Researcher: The target is a transketolase C-terminal domain-containing protein from a Verrucomicrobiota bacterium, possibly just one domain of it: MLLYSSKGMVEPPDEELLIPLGKADVKREGSDVSVICYAQTVPLALKVASQLEEEDISAEIVDLRSIKPLDEKAIFDSVAKTHRVVIVEQDHPFCGVGAEVCYRIQKNIFDALDAPIIRVSQEDVPMPYNERLEHAVLPNAEKLIAAVKQVCYA

The starting design is a 64-residue minibinder: GPLSPEERERLKREAKRRLRELKALMFALHAKFAAGEGTPEEARRLKEYIAEAKEVREFLDALA

Predicted complex (target, then binder):
């Protein structure tokens, strides 16, 4: 049971807590690319967006927040504005949320895209114990920056 | 004065046709770059197609 907006706040509310279930949150507005993320990849996407701004790439960061149901309106509104999409998730690539998002974009607003969608996900290998090898398996800033530049042709 | 309904619809059709052409051009070049085969000249051309697509979309929005 959600206790947030229905009961008032015990402590000052986080802005995210004021958004209803099933609604995405645009954490950063942008015009060149939509970076769709959720959970652990949101801080990564925000960090990368700041770096990309220094290279004149304006990234919109869309935090899905809830993946069931997906907020299709927020996704489609963002893609219709930016026309380029990268999806980043800390999960295996097969049958994940990213695949569902790709399908829905292709099904409903494919004409809005200037480039095929690029996904950045966890490599499909066993997670290593070594920190440097773990970094190579997980989504990271270098991979996300490369994906954004590829979809924007920067 | 405002465009006639017939002229407005004609211009919309022409703009949509161009946008479909631009999308096909952009996707073909993306496939080439994904295969590691694009050239700097083709990258510049792709950016030009992106810019034109933006202009065509703005034109369509103005006709809405």
């Amino acid at each position: 049971m959600l206790l947030y907006s229905s009961k008032g706040m015990v402590e000052p509310p986080d802005e995210e807590l004021l958004i209803p279930l099933g609604k995405a949150d645009v954490k950063r507005e942008g015009s060149d690319v939509s970076v769709i993320c959720y959970a652990q990849t949101v801080p990564l996407a925000l960090k990368v967006a700041s770096q990309l701004e220094e290279e004149d790439i304006s990234a919109e960061i869309v935090d899905l927040r809830s993946i069931k149901p997906l907020d299709e309106k927020a996704i489609f509104d963002s893609v219709a504005k930016t026309h380029r999409v990268v999806i980043v998730e800390q999960d295996h690539p097969f049958c994940g949320v990213g695949a569902e998002v790709c399908y829905r974009i292709q099904k409903n607003i494919f004409d809005a895209l200037d480039a095929p969608i690029i996904r950045v996900s966890q490599e499909d290998v066993p997670m290593p114990y070594n920190e440097r090898l773990e970094h190579a398996v997980l989504p990271n800033a270098e991979k996300l920056i490369a994906a954004v530049k590829q979809v924007c042709y920067a | 004065g405002p465009l006639s309904p017939e002229e407005r619809e004609r211009l919309k059709r022409e703009a949509k046709r161009r946008l479909r052409e631009l999308k096909a051009l952009m996707f073909a070049l993306h496939a080439k770059f994904a295969a590691g085969e694009g050239t700097p000249e083709e990258a510049r051309r792709l950016k030009e197609y992106i810019a034109e697509a933006k202009e065509v979309r703005e034109f369509l929005d103005a006709l809405a």

Where do they meet?

Modeller: The site spans target residues Phe110 to Ile118, nearby His83 and Arg84, and the end of the chain, Lys149 to Ala154. The binder's first helix presents Lys23, Met26, Phe27 and His30, and its second presents Leu46, Lys47, Ile50 and Arg57. All structures and effects here come from computation, with outcomes judged by interface scores and not by experiment.

Researcher: What happens with Phe27 to Arg and Arg57 to Lys in the binder?

Modeller: The pair is predicted to be very harmful. Phe27 lies against the target's Phe110 and Leu113 through Pro116, a largely nonpolar patch that probably suits a charge poorly. Arg57 hydrogen-bonds to target His83 and forms a salt bridge with Asp114. The mutant has no reliable placement, so its contacts are unknown.

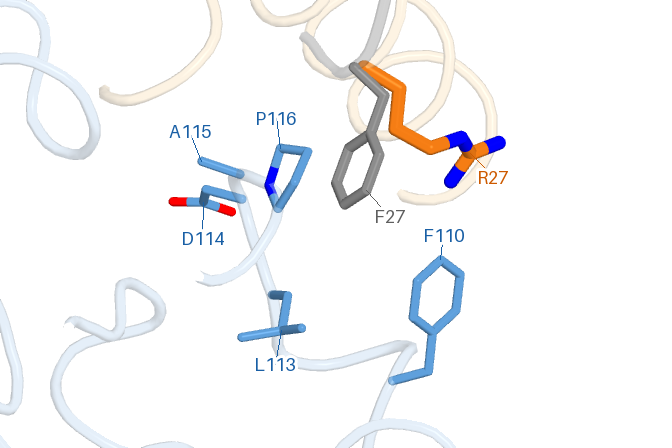
Phe27 to Arg, overlaid on the earlier pose near target Phe110 and Leu113 to Pro116, with the old side chain gray, the new orange and the target blue. These views use one predicted model apiece and draw its polar contacts as dashes; the discussion ignores those that don't recur across predictions.

Researcher: And Met26 to Arg, His30 to Phe and Leu46 to Tyr?

Modeller: The modelled interaction gets weaker. The original residues touch the target's Asp114, Pro116 and Tyr153, respectively. All the replacements are bulkier, but with the pose uncertain, none can be singled out.

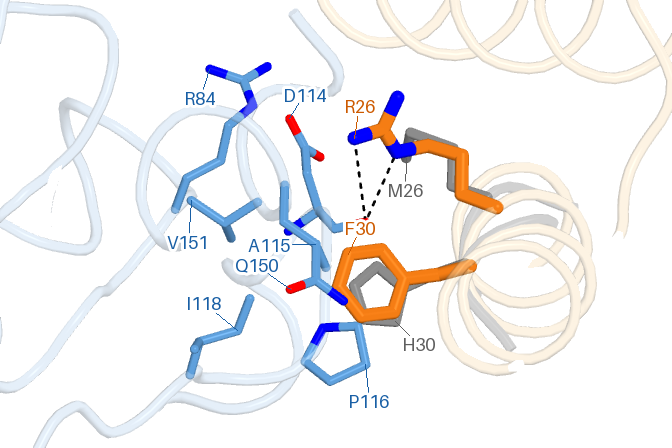
His30 to Phe and Met26 to Arg, near target Asp114, Pro116 and Ile118.

Researcher: What about Leu46 to His with Arg57 to Asn?

Modeller: That is predicted to diminish binding sharply, and no dependable pose emerges. Leu46 loses its nonpolar side chain beside target Tyr153, while a short, neutral Asn57 cannot form the salt bridge to Asp114.

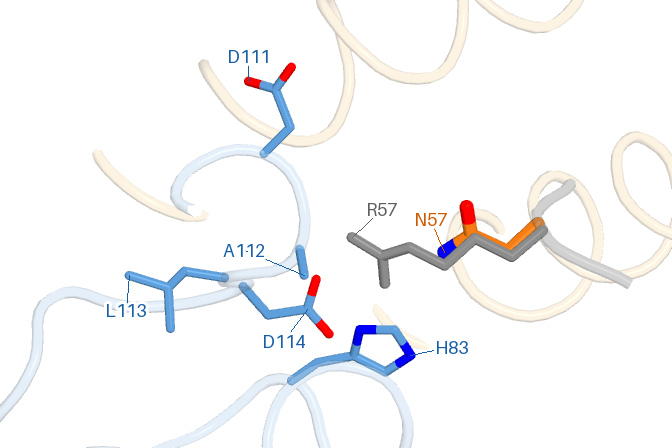
Arg57 to Asn, near target His83 and Asp114.

Researcher: Suppose His30 to Phe comes with Phe33 to His and Leu46 to Asn.

Modeller: This mutant is superior by the score and becomes the working design. His30 touched only target Pro116, whereas Phe30 also reaches Ala115, Ile118, Gln150 and Tyr153, plausibly filling a greasy hollow. His33 meets Tyr153 where Phe33 had no stable contact, Asn46 stays against it, and the binder's Met26 backbone gains a hydrogen bond to it. Phe30 also appeared in an inferior mutant, so the credit belongs to the combination.

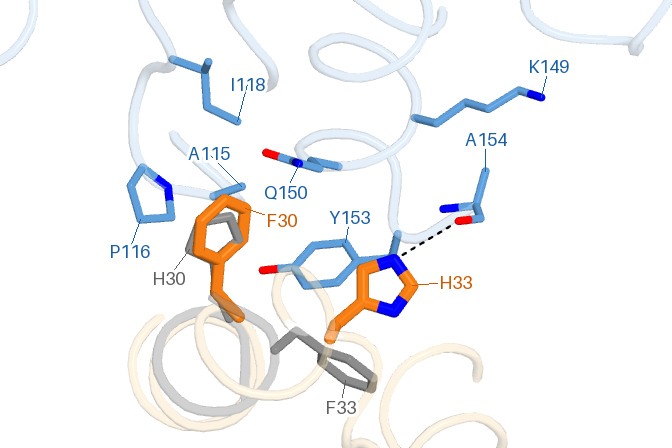
His30 to Phe and Phe33 to His, near target Pro116, Ile118 and Tyr153.

Researcher: From there, how do Phe30 to Leu, Ala34 to Leu and Arg57 to Lys fare?

Modeller: They are predicted to impair binding severely, leaving the placement unresolved. Leucine may not cover the surface that Phe30 does, and Ala34 only grazed target Gln150. Lysine keeps the charge but lacks arginine's broad hydrogen-bonding group, which here also reaches the target's Ala112 backbone.

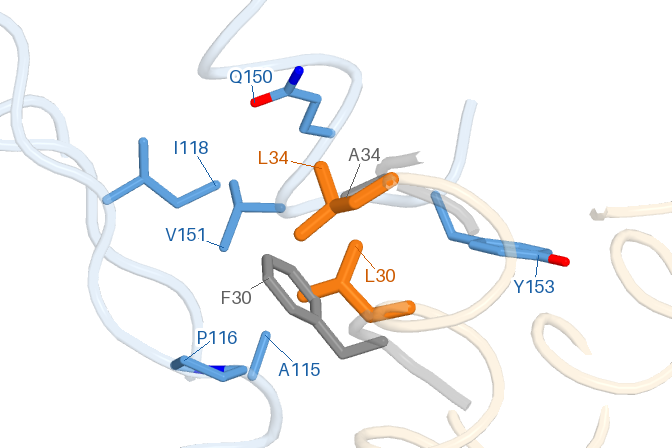
Phe30 to Leu and Ala34 to Leu, near target Pro116, Ile118 and Gln150.

Researcher: What of Met26 to Glu and His33 to Trp?

Modeller: The modelled interaction gets much weaker, with no trustworthy pose. Glu26 would put a negative charge beside the target's Asp114, and tryptophan may be too large where His33 meets Tyr153.

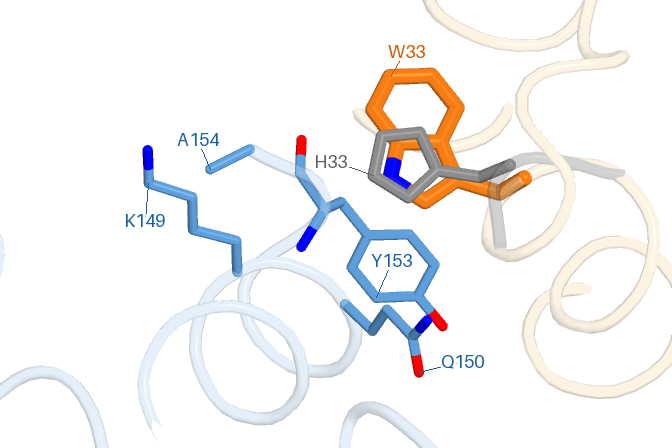
His33 to Trp, near target Gln150, Tyr153 and Ala154.

Researcher: And Phe27 to Val with Phe30 to Ile?

Modeller: By the score, that is far inferior, and its position is uncertain. Both rings flank target Pro116. Smaller, branched side chains stay hydrophobic but probably cannot reproduce that flat, extensive contact.

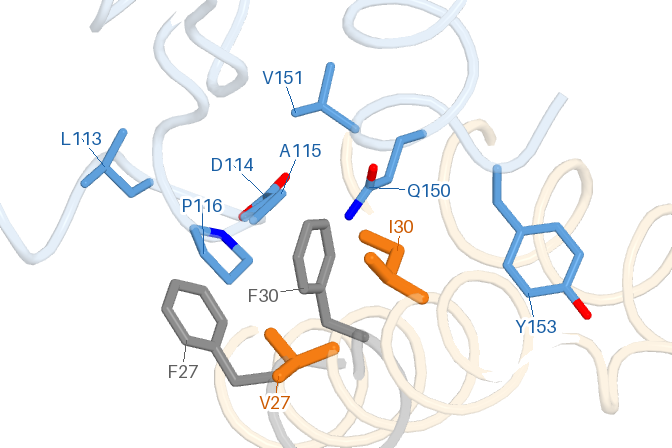
Phe30 to Ile and Phe27 to Val, near target Ala115, Pro116 and Tyr153.

Researcher: How about Lys23 to His and Asn46 to Lys?

Modeller: These are predicted to be strongly harmful. Lys23 hydrogen-bonds to the target's Phe110 backbone, which a shorter, stiffer histidine may miss, and Lys46 brings a charge toward Tyr153. Without a credible pose, either could be responsible.

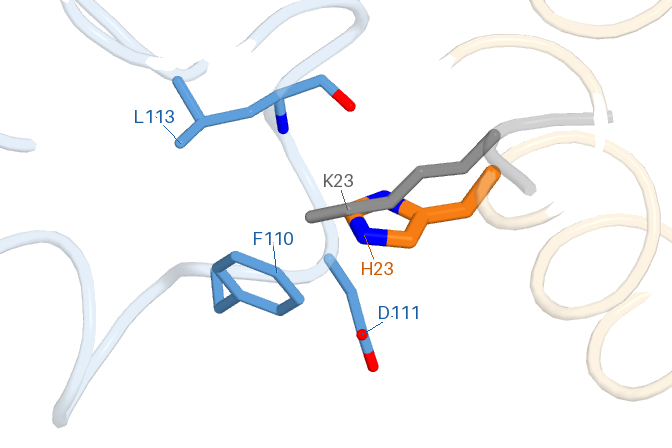
Lys23 to His, near target Phe110, Asp111 and Leu113.

Researcher: What comes of Ala34 to Gly and Arg57 to Ile?

Modeller: A steep drop in binding is predicted, with no settled pose. Glycine tends to loosen a helix, and isoleucine can supply neither the hydrogen bond to target Ala112 nor the salt bridge to Asp114.

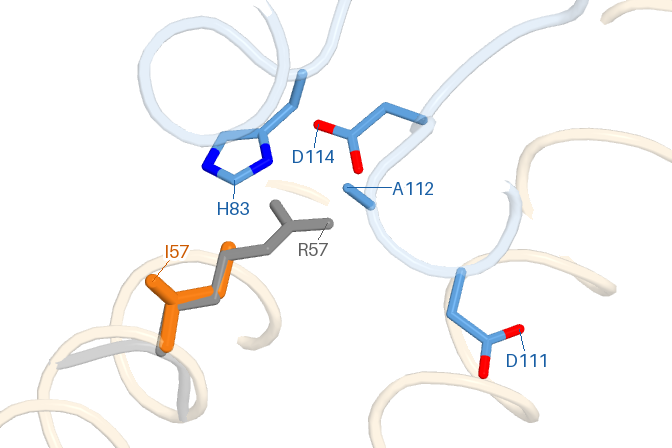
Arg57 to Ile, overlaid on the earlier pose near target His83, Ala112 and Asp114.

Researcher: Take Phe30 to Tyr, His33 to Arg and Arg57 to Lys.

Modeller: Together they are predicted to impair binding greatly. Tyrosine's hydroxyl may sit badly near target Ile118, and Arg33 replaces the ring beside Tyr153. However, the pose is unreliable, and Lys57 was already part of other poor mutants.

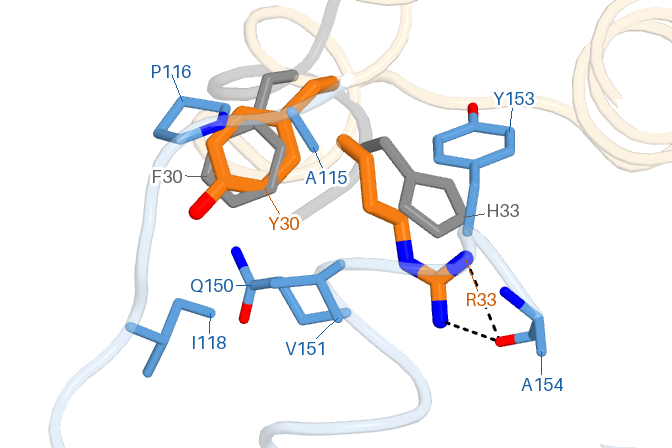
Phe30 to Tyr and His33 to Arg, near target Ile118, Gln150 and Tyr153.

Researcher: And Phe27 to Gln with His33 to Glu?

Modeller: This mutant is greatly inferior by the score and cannot be placed with confidence. It gives up the rings against target Phe110 and Tyr153, and flexible polar groups seem poor stand-ins.

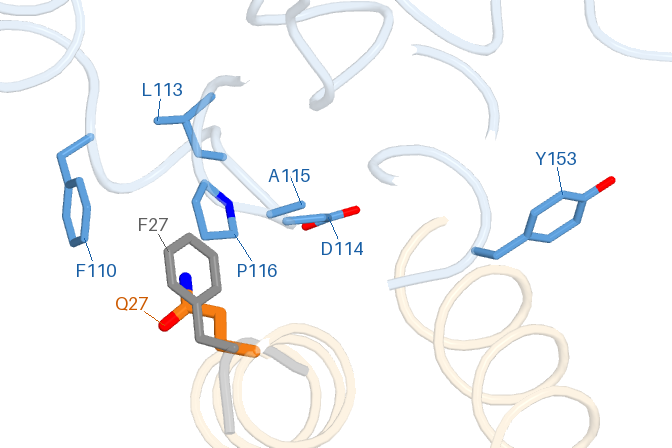
Phe27 to Gln, near target Phe110, Leu113 and Pro116.

Researcher: What about Lys23 to Arg, Phe27 to Ala and Phe30 to His?

Modeller: The modelled interaction weakens drastically, and the pose is in doubt. Arg23 keeps the charge, but Ala27 and His30 remove much of the hydrophobic surface around target Pro116, the likelier cause.

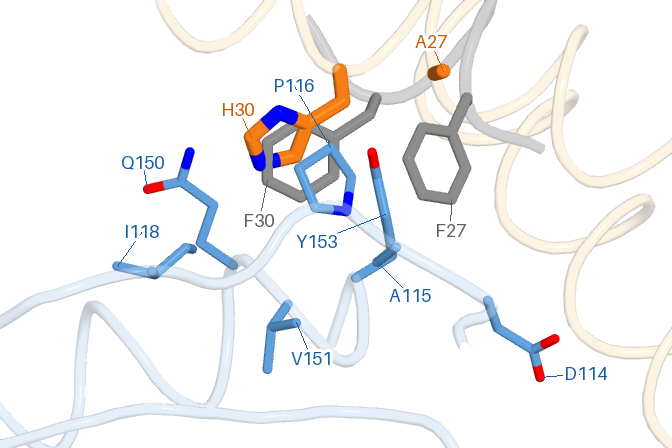
Phe30 to His and Phe27 to Ala, near target Ala115, Pro116 and Ile118.

Researcher: Then Phe27 to Leu, Phe30 to Trp and Arg57 to Val?

Modeller: They are predicted to diminish binding heavily, with no convincing placement. A smaller residue at 27 and a larger one at 30 may misfit around target Pro116, though losing the salt bridge to Asp114 could also explain it.

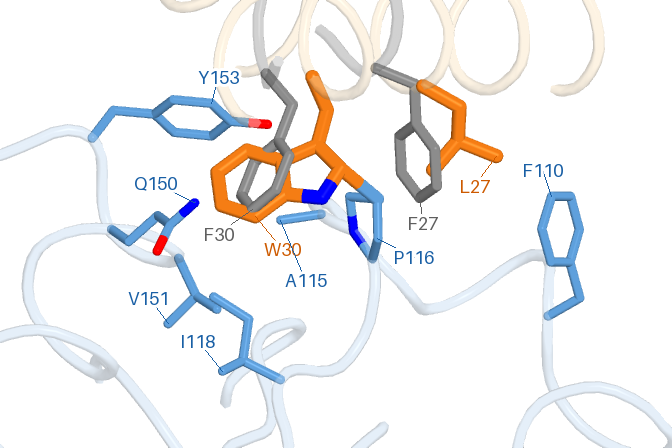
Phe30 to Trp and Phe27 to Leu, near target Phe110, Pro116 and Tyr153.

Researcher: How do Ala34 to Arg and Phe59 to Tyr do?

Modeller: They are predicted to be helpful, and both join the working design. Where Ala34 just brushed target Gln150, the long Arg34 hydrogen-bonds to it and reaches Ile118. Position 59, on the second helix, has no lasting target contact either way, so Arg34 is the likelier contributor, although it is not isolated.

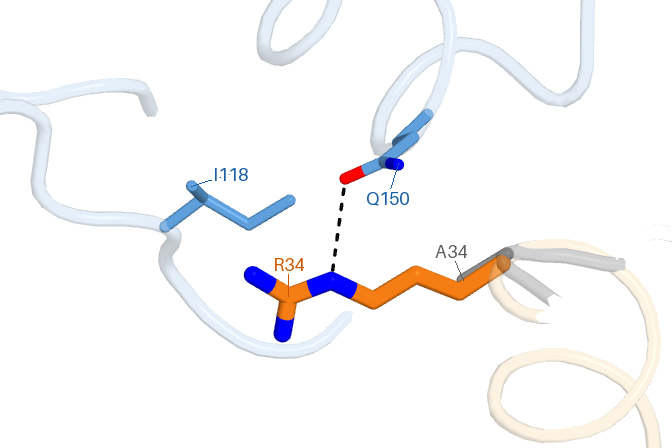
Ala34 to Arg, near target Ile118 and Gln150.

Researcher: And Arg20 to Asn with Phe30 to Ser?

Modeller: Those are predicted to impair binding. Asn20, on the first helix, loses Arg20's contact with target Asp111, and little Ser30 only skims Ala115 and Pro116, presumably leaving a gap. The binder's Lys23 trades its hydrogen bonds to the Phe110 and Leu113 backbone for one to Asp111.

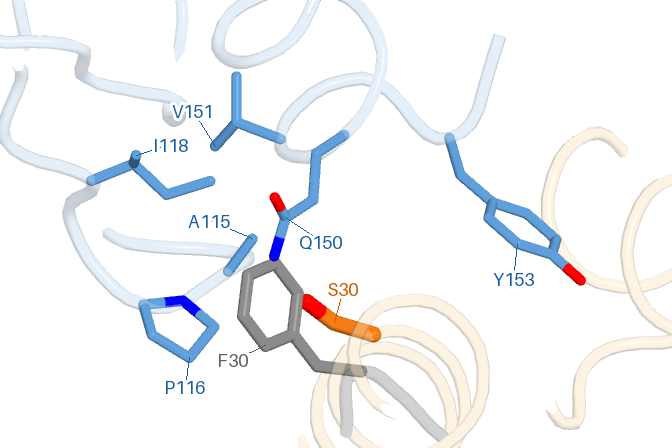
Phe30 to Ser, near target Ala115, Pro116 and Ile118.

Researcher: What happens with Arg34 to Ser and Arg57 to Asn?

Modeller: The modelled interaction gets far weaker. Ser34 loses target Ile118 and the hydrogen bond to Gln150. Asn57 still touches His83 but loses the bonds to Ala112 and Asp114. Both side chains appear too short.

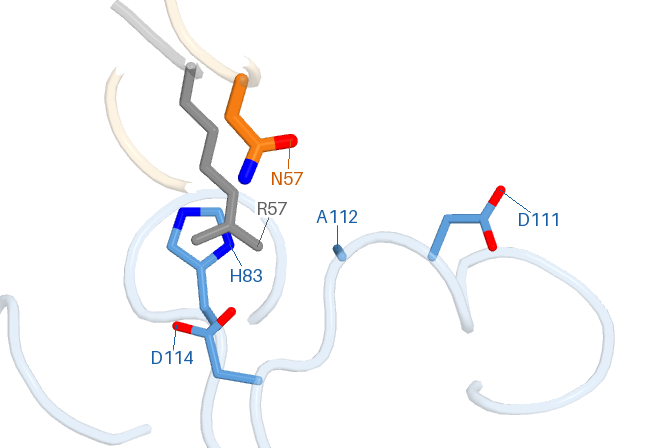
Arg57 to Asn, near target His83, Ala112 and Asp114.

Researcher: And His33 to Ile with Arg57 to Tyr?

Modeller: By the score, this is markedly inferior. In the working design, His33 touches target Gln150 and Tyr153 and hydrogen-bonds to the Ala154 backbone, while Ile33 merely grazes Tyr153. Tyr57 hydrogen-bonds to His83 and Asp114 but has no charge. The binder's Lys23 takes over the salt bridge and leaves Phe110, evidently without compensating.

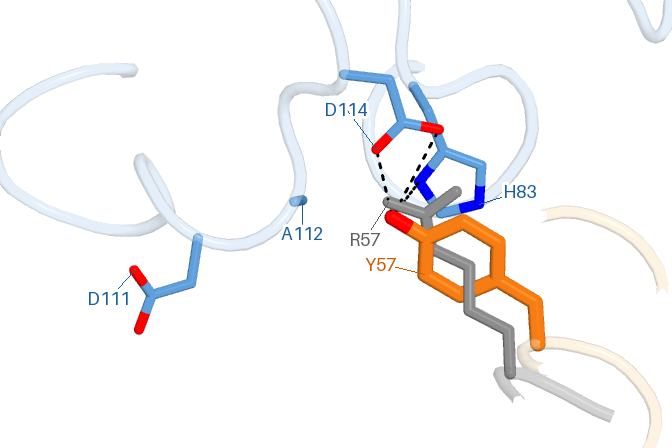
Arg57 to Tyr, near target His83 and Asp114.

Researcher: What about Lys23 to Gln and Lys54 to Arg?

Modeller: The pair is predicted to boost binding greatly and is carried forward. Gln23 keeps the hydrogen bonds to the target's Phe110 and Leu113 backbone, and a neutral amide may be easier to bury there. Arg54, on the second helix, makes no persistent target contact, just like Lys54. Elsewhere, the binder's Leu19 meets Asp111, and Arg57 gains contact with Ala112 and a bond to the Leu113 backbone. These modest changes do not fully explain so large a gain.

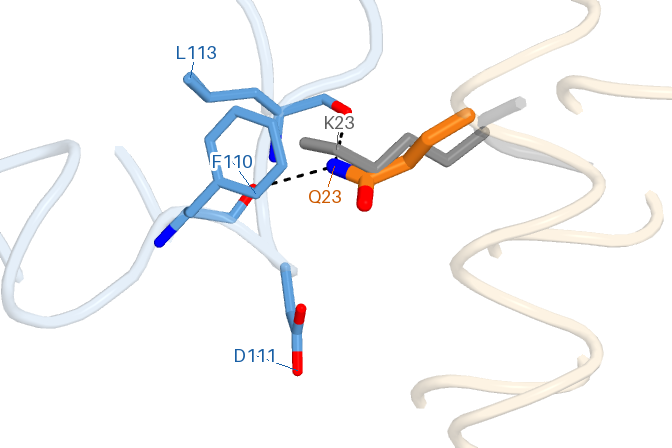
Lys23 to Gln, near target Phe110, Asp111 and Leu113.

Researcher: And Leu19 to Lys with Gln23 to Phe?

Modeller: That is predicted to be harmful. Lys19 takes over the bonds to the target backbone, and Phe23 spreads across the patch Phe27 occupies. The pose shifts: the binder's Lys16 gains a salt bridge to Asp111, but Phe27 loses Phe110, and Met26 loses Asp114 and Tyr153. The new contacts seem not to repay those losses.

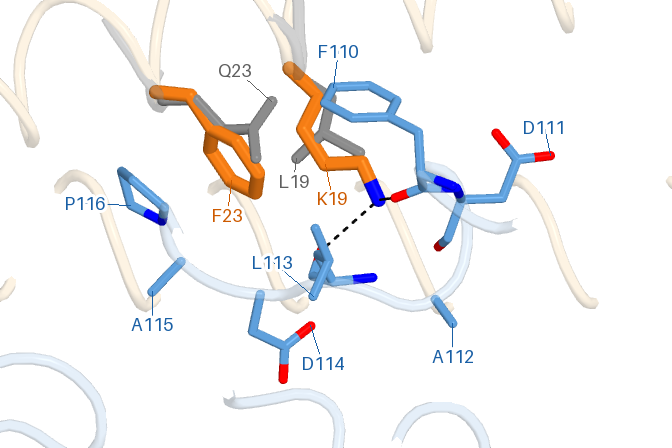
Gln23 to Phe and Leu19 to Lys, with the old binder overlaid on the new pose, near target Phe110 to Pro116.

Researcher: Which design is best overall?

Modeller: The one carrying Lys23 to Gln, His30 to Phe, Phe33 to His, Ala34 to Arg, Leu46 to Asn, Lys54 to Arg and Phe59 to Tyr: GPLSPEERERLKREAKRRLRELQALMFALFAKHRAGEGTPEEARRNKEYIAEAREVREYLDALA

It is far superior to the start by the score, and its interface is confidently predicted.

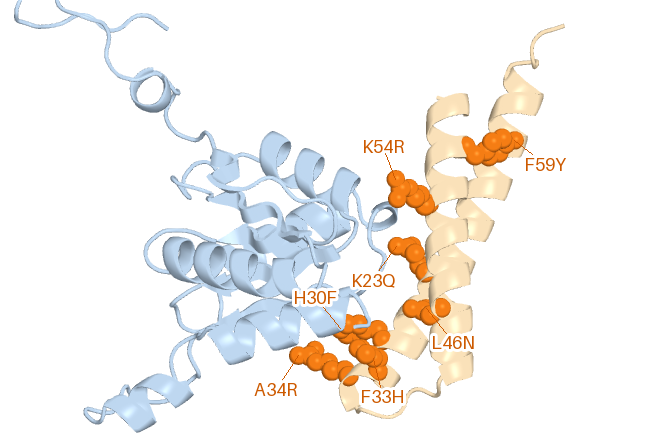
The final complex, with the target pale blue, the binder pale orange and side chains differing from the start as orange spheres.

Researcher: So what does this target want?

Modeller: The predictions favor phenylalanines at binder positions 27 and 30, covering the nonpolar surface around target Pro116, and Arg57, pairing with Asp114 and bonding to His83 and the nearby backbone. Around these, they favor a neutral hydrogen-bond donor, Gln23, for the Phe110 and Leu113 backbone, a compact polar ring, His33, for the chain's end, and a long Arg34 reaching Gln150. The binder's Met26, Asn46 and Ile50 surround target Tyr153.

Substitutions always came in groups, so each preference is an inference. Still, the predictions argue against replacing either phenylalanine, even with another aromatic, or Arg57, even with lysine. They also disfavor a charge at 26 and a ring at 23.